Side-chain requirements of a nanobody against a rhamnogalacturonan lyase domain-containing protein

A site that sets a tryptophan and prolines beside charged side chains poses a chemical problem: a binder must cover the nonpolar rings while leaving the charges solvated or paired. Here such a site spans strands and loops of a rhamnogalacturonan lyase domain-containing protein from Candidatus Atribacteria bacterium CG2_30_33_13. All structures and changes in binding are computed, and none is confirmed by experiment.

Target sequence: MNGDKAVTATFAANTGCLLVKVYNPEGAGYGAGWVKLFNNSMTFGPYDTDANGWYTFTNIPVGTYTLTATRPGNSGWISPSVQVTITIGAVCQEVELRYTN

Starting nanobody: QVQLQESGGGLVQPGGSLRLSCIASGRTSSLFAIGWFRQVPGKERTFVSGINLETGRAYYVNSVKGRFTISRDRAKNTVYLQMNSLKPEDTAVYYCAALDRDFNYDYWGQGTQVTVSS

Here is the predicted structure of the unmutated complex.
């Protein structure tokens, strides 16, 4: 009979880095809020951005994710999102998001 | 799963103070942030102040900076909004709202009226 067996391995070392920059609608100075990176399998965050609106995700398994930023808006919480594909690399990929109000 | 109850509203003269409370109950360990919003009669609800429950980082709109202070008592699952130097334009219904770690923030209180009039 067929004795071949597939070996399935999860490569924890196959990760990337993502620098997130989030801006207010005017493009200036505000920057505060939270970021979350997730897909059907994994969730990273939410985490505080710094005073400039920046946050760096490290050691993220390669794959496609939704990046969501959130902060208080005028009538509730606002949460813009974008799709991001994380690949292996020594230099962080960069992504920008903008709050809509 | 999470219920929010506001209290502490009332009628005060300009320059006065009030302290609002927002008591959270239910699955409160999942909450990430609590914020205060206010609605002026005839206008849309607006953000006032918020606090990250994990870090204690506080956020304020510019019109209340220096006058309002948000704080928390973790043992009581309560967030406070200390409102000092109140002005007639602070008159509104004040709501607390909660954001959980999954960004599911349909948790809102019933509102408490604050009236500042001379």

Numbering runs sequentially along each chain rather than following an antibody scheme, and residues belong to the binder unless marked as the target's. Initially, Phe32, Ala33 and Tyr59 lie against target Trp34, Asn52 and Thr55 hydrogen-bond to target Asp48, and Phe103 covers target Lys36, Pro46, Thr68 and Thr70. Each step modifies the parent sequence, meaning the best design so far, and only improvements are carried forward.

1. The A97L/Y105P variant is predicted to bind more weakly than the parent sequence. In CDR3, Ala97 grazes target Trp77 and Tyr105 rests against it. The variant cannot be placed reliably; proline may distort the loop, or leucine may crowd it.

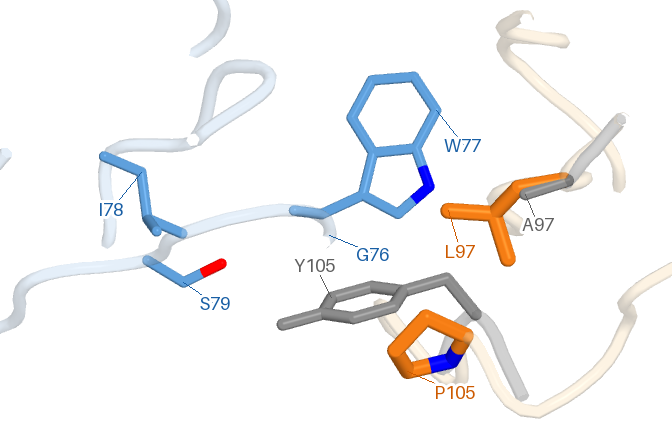
A97L and Y105P overlaid on the earlier pose near target Trp77, with old side chains gray, new ones orange and target residues blue. These views use one predicted model apiece and draw its polar contacts as dashes; the text follows the consensus of the predictions, so the two can differ.

2. A33W with T55K disfavors predicted binding. Ala33 in CDR1 touches target Trp34, and Thr55 in CDR2 hydrogen-bonds to target Asp48. No dependable pose emerges, so crowding by the indole and loss of the hydroxyl remain conjectures.

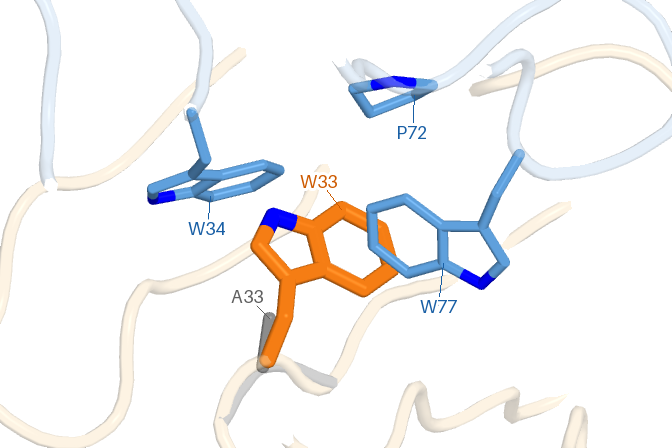
A33W on the earlier pose, with target Trp34, Pro72 and Trp77.

3. The computed consequence of L99Y and F103H is weakened binding. Leu99 contacts target Trp77, and Phe103 lies across the target's strands. The new geometry is uncertain, but both substitutions add polar groups that may be costly to bury.

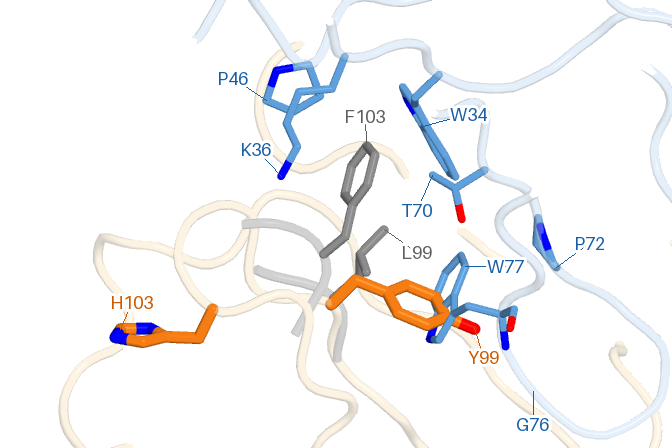
L99Y and F103H on the earlier pose, with target Lys36, Pro46, Thr70 and Trp77.

4. The R101K/Y105T variant is modelled as neither stronger nor weaker, and is not retained. Lys101 makes a backbone hydrogen bond to target Lys36, which arginine only brushes. Thr105 keeps the contact with target Trp77, suggesting that this pose needs no ring at 105.

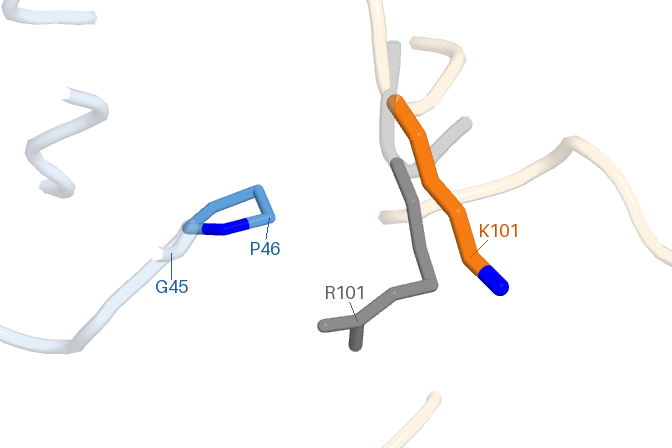
R101K beside target Gly45 and Pro46.

5. F103M with D106N strongly favors predicted binding, and both enter the parent sequence. Met103 keeps target Pro46 and Thr70, exchanges target Lys36 and Thr68 for Trp34, and hydrogen-bonds through its backbone to target Ser79. Whereas Asp106 has no steady partner, Asn106 meets target Gly76 and Trp77, bonding to the latter's backbone. A flexible thioether and a neutral amide plausibly fit better, although their contributions cannot be separated. The gain comes despite lost hydrogen bonds from Asn52 and Arg57.

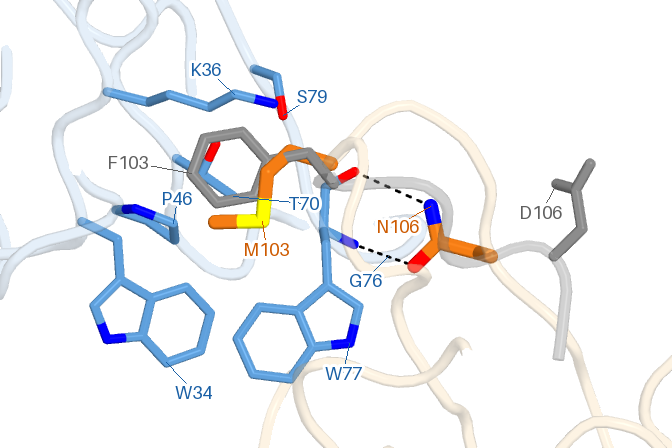
F103M and D106N among target Trp34, Pro46, Thr70, Gly76, Trp77 and Ser79.

6. The expected consequence of F32Y and L99G is greatly weakened binding. Phe32 covers target Trp34 and Pro46, while Leu99 now bridges target Trp34 and Trp77. The variant finds no reliable pose, perhaps because glycine removes that bridge and loosens CDR3.

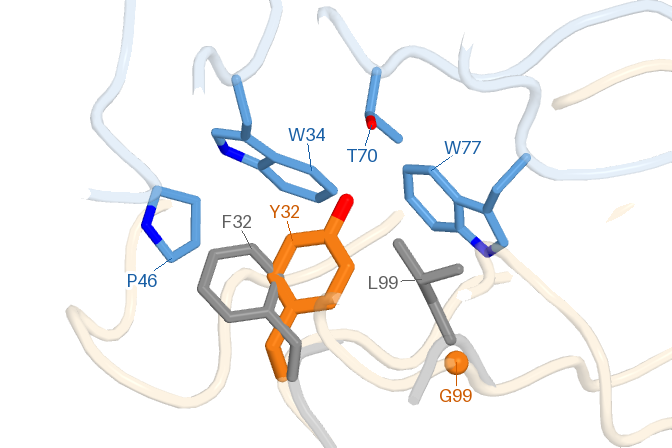
F32Y and L99G on the earlier pose, with target Trp34, Pro46 and Trp77.

7. The F32Y/N52V variant is predicted to be a far weaker binder. Asn52 only skims target Trp34 in the parent sequence, and the new contacts are unresolved. The recurrence of F32Y suggests that its hydroxyl is unwelcome near target Trp34 and Pro46, although neither step isolates it.

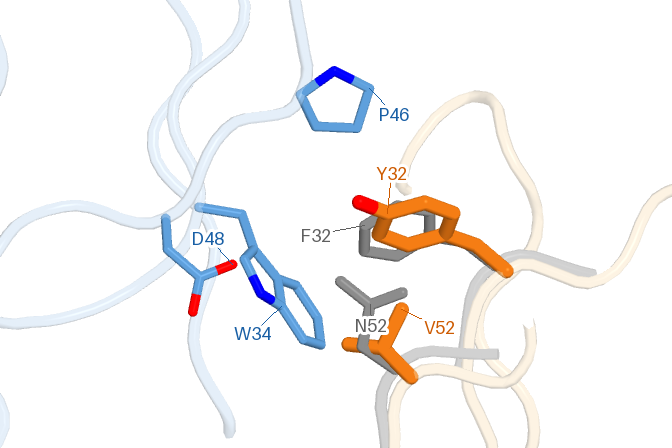
F32Y and N52V on the earlier pose, with target Trp34, Pro46 and Asp48.

8. A98V with R101E strongly disfavors modelled binding. Ala98 and Arg101 make only marginal contact with target Trp77 and Lys36, respectively, and the variant has no trustworthy pose. The contacts do not explain this loss.

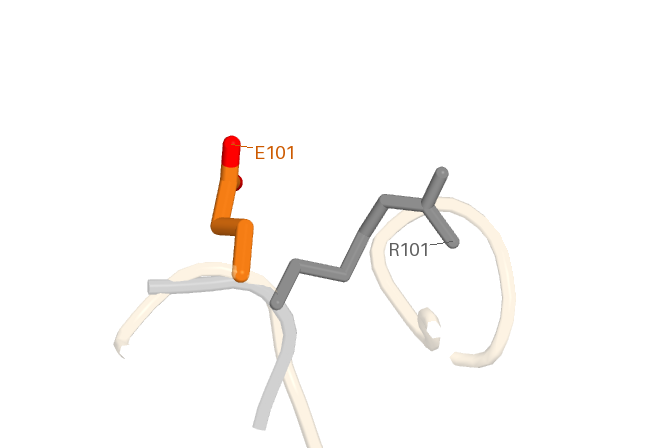
R101E, with no target residue near enough to be drawn.

9. The predicted consequence of R57Y and Y59I is much weaker binding. Tyr57 trades arginine's salt bridge with target Asp48 for a hydrogen bond to the backbone of target Thr49. Ile59 still touches target Trp34 but cannot reproduce tyrosine's hydrogen bonds to target Trp34 and Asp48. New bonds from Asn52 and Thr55 to that aspartate apparently fail to compensate.

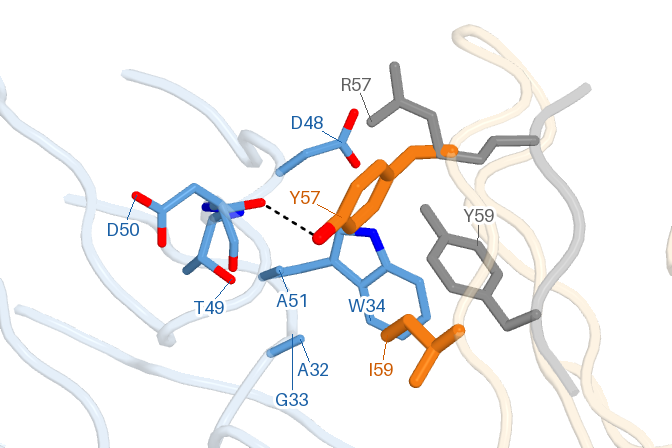
R57Y and Y59I near target Ala32, Trp34, Asp48 and Thr49.

10. The R57V/A97G variant is computed to bind far more weakly. Valine cannot keep the salt bridge to target Asp48, and glycine removes a methyl group lying just within reach of target Trp77. With the variant's placement uncertain, either lost charge pairing or a looser CDR3 base could be responsible.

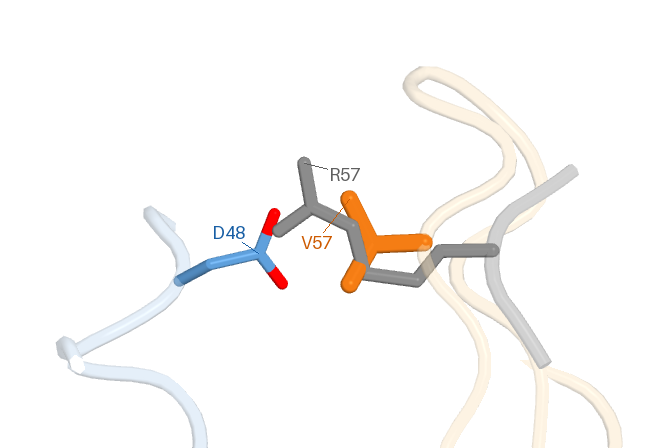
R57V beside target Asp48.

11. R57H with D102W strongly disfavors predicted binding. His57 scarcely reaches target Asp48, and Trp102, like the aspartate it replaces, hardly engages target Lys36. Both the salt bridge and the Tyr59 hydrogen bond to target Asp48 disappear, along with some framework packing, which together may explain the decline.

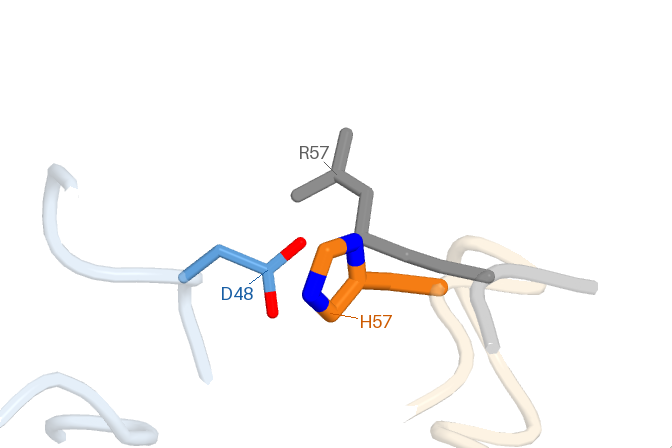
R57H beside target Asp48.

12. The modelled consequence of L31I and L99M is strengthened binding, and both join the parent sequence. Position 31 has no steady contact before or after. Met99 keeps target Trp34 but leaves target Trp77 for Thr70, and the pose shifts, bringing framework Phe37 and Phe47 onto target Gly73. An unbranched chain may suit this arrangement, though an indirect effect of Ile31 is possible.

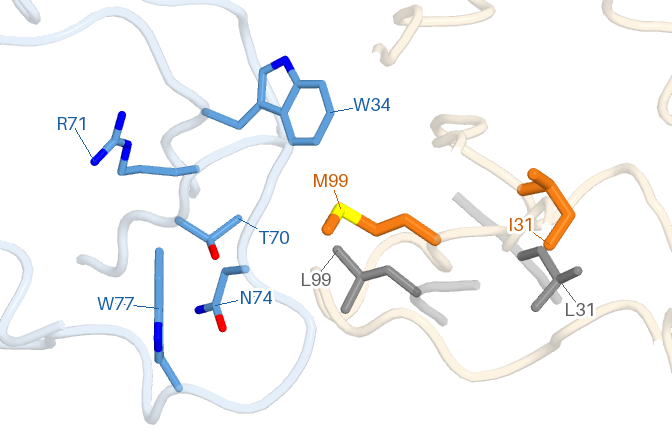
L99M and L31I, with target Trp34, Thr70 and Trp77.

13. The N52D/Y59H variant is expected to be a far weaker binder. Asn52 and Tyr59 now both hydrogen-bond to target Asp48. No convincing pose is found, but Asp52 would plausibly repel that carboxylate, and histidine may be too short to replace tyrosine.

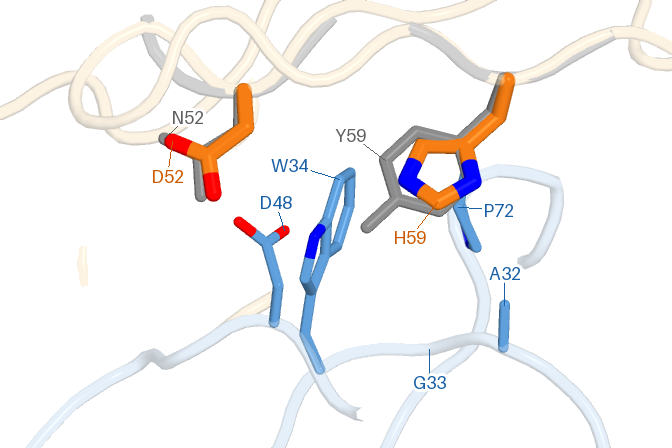
N52D and Y59H on the earlier pose, with target Trp34, Asp48 and Pro72.

14. Y59S with D102Y strongly disfavors computed binding. Ser59 retains target Pro72 but loses the hydrogen bonds to target Trp34 and Asp48 and the packing against the indole. Tyr102 gives up a faint contact with target Lys36. Together with steps 9 and 13, this suggests that position 59 needs tyrosine.

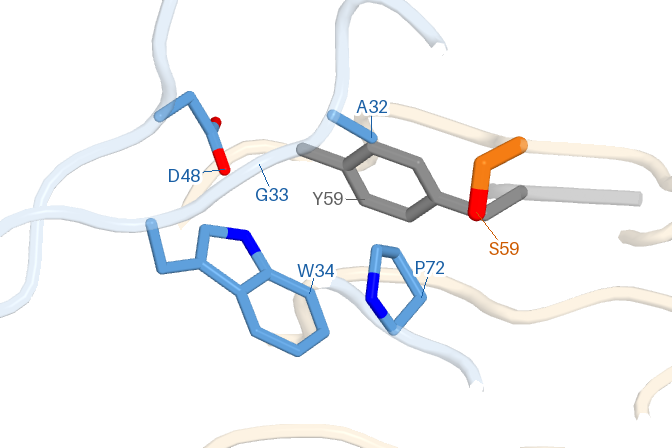
Y59S near target Trp34, Asp48 and Pro72.

15. The predicted consequence of N52K and M103E is severely weakened binding. Asn52 bonds to target Asp48, while Met103 nestles among target Trp34, Lys36, Pro46 and Thr68 to Thr70. Although each new charge has a potential partner, no reliable complex results. Burying glutamate may cost too much, or lysine may not fit.

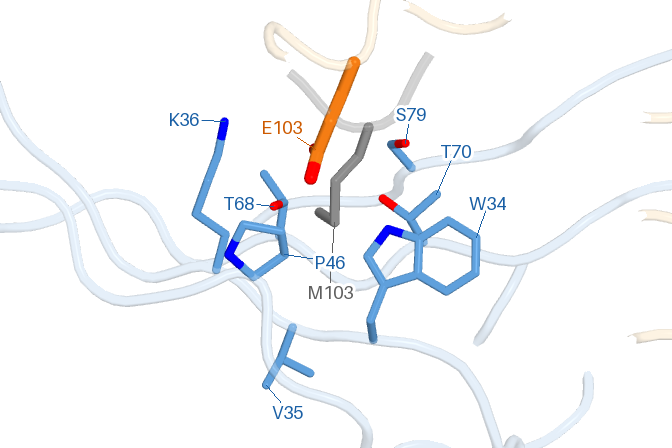
M103E among target Trp34, Lys36, Pro46, Thr68 and Thr70.

16. The A33Q/Y105F variant is modelled as far weaker. Ala33 abuts target Trp34, and Tyr105 now lies along the target loop, hydrogen-bonding to the backbone of its Pro72. The variant's pose is unresolved; phenylalanine lacks the hydroxyl, and glutamine may crowd position 33, as proposed for tryptophan.

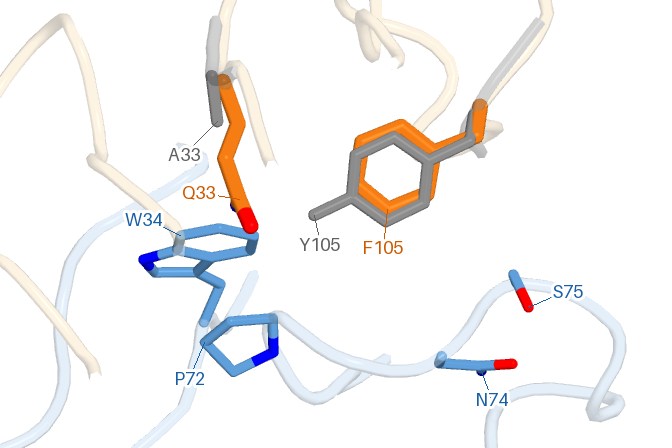
A33Q and Y105F on the earlier pose, with target Trp34, Pro72, Asn74 and Ser75.

17. F32I with M103V strongly disfavors predicted binding. Both original residues contact target Trp34 and Pro46, and their replacements cannot be located with confidence. Hydrophobicity alone seems insufficient, perhaps because β-branched side chains lack the reach.

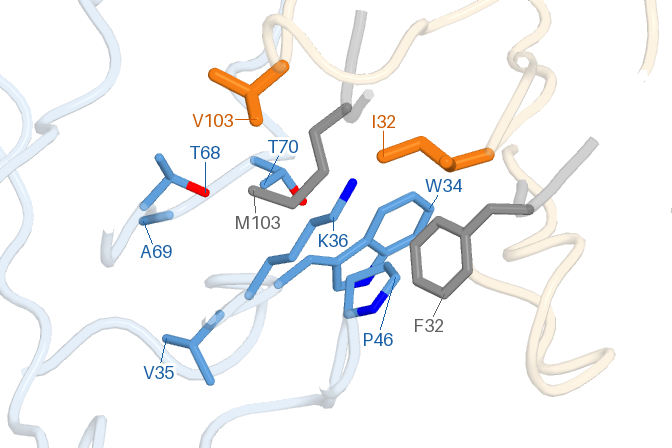
F32I and M103V near target Trp34, Lys36, Pro46 and Thr70.

18. The computed consequence of R57I and R101Y is strengthened binding, and both are retained. Ile57 stays against target Asp48 but loses a hydrogen bond to the backbone of target Thr49. Tyr101 preserves arginine's backbone bond to target Lys36 and its contact with target Pro46, while Asp102 gains a salt bridge to that lysine. Removing a neighboring positive charge may free Asp102 to pair, although neither substitution is tested alone.

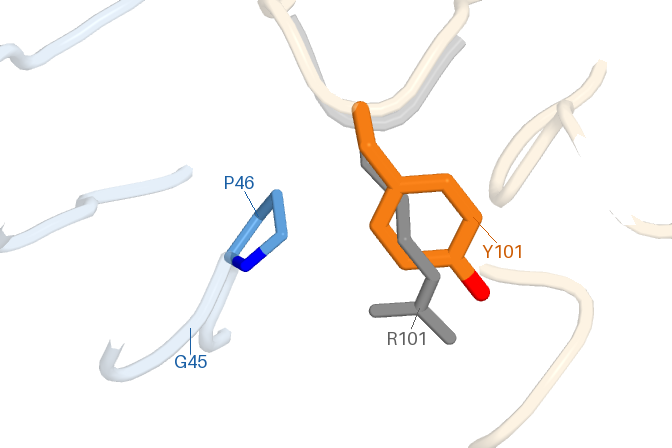
R101Y beside target Gly45 and Pro46.

19. The T55S/I57K variant is predicted to bind about as well as the parent sequence, which stays unchanged. Ser55 keeps the hydrogen bond to target Asp48, and Lys57 touches that residue while restoring the bond to the backbone of target Thr49. A positive charge at 57 thus offers no evident advantage here.

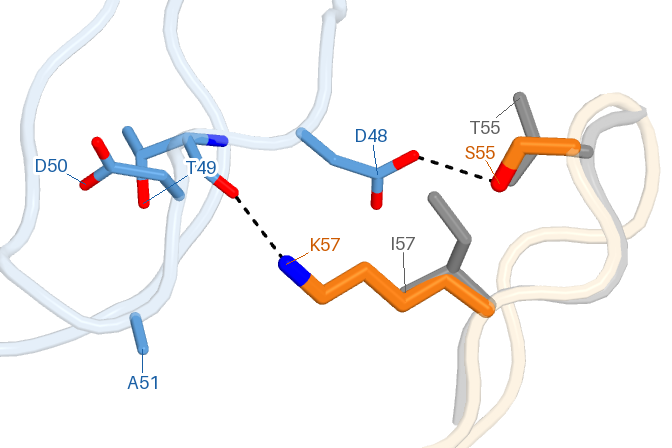
T55S and I57K near target Asp48 and Thr49.

The best design comes from step 18. It carries L31I, R57I, L99M, R101Y, F103M and D106N, has a confidently modelled interface, and is predicted to bind far better than the starting nanobody.

Final sequence: QVQLQESGGGLVQPGGSLRLSCIASGRTSSIFAIGWFRQVPGKERTFVSGINLETGIAYYVNSVKGRFTISRDRAKNTVYLQMNSLKPEDTAVYYCAAMDYDMNYNYWGQGTQVTVSS

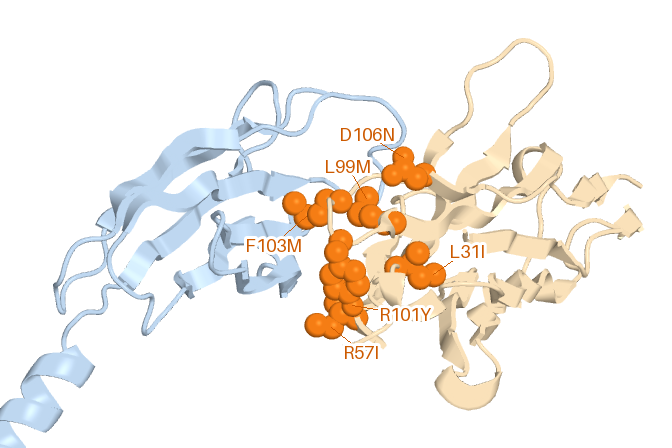
The final complex, with the target pale blue, the binder pale orange and side chains that differ from the start as orange spheres.

The predictions favor a close nonpolar fit around target Trp34, Pro46 and Thr70, supplied by an aromatic Phe32, a small Ala33 and flexible methionines at 99 and 103. At target Asp48 they favor neutral hydrogen-bond donors: Asn52, a small hydroxyl residue at 55, and Tyr59, which also engages target Trp34. Position 57 accepts isoleucine or lysine in the final background. Target Lys36 is met by Asp102 and the backbone of Tyr101, while Tyr105 and framework Phe37, Phe47 and Trp108 cover the target loop from Pro72 to Ser75.

Because substitutions come in pairs, each single-position preference is an inference. With that reservation, the predictions favor avoiding bulk at 33, replacement of Phe32 or Tyr59, charge at 52, polar or β-branched residues at 103, and glycine or proline at the CDR3 positions where they are tried.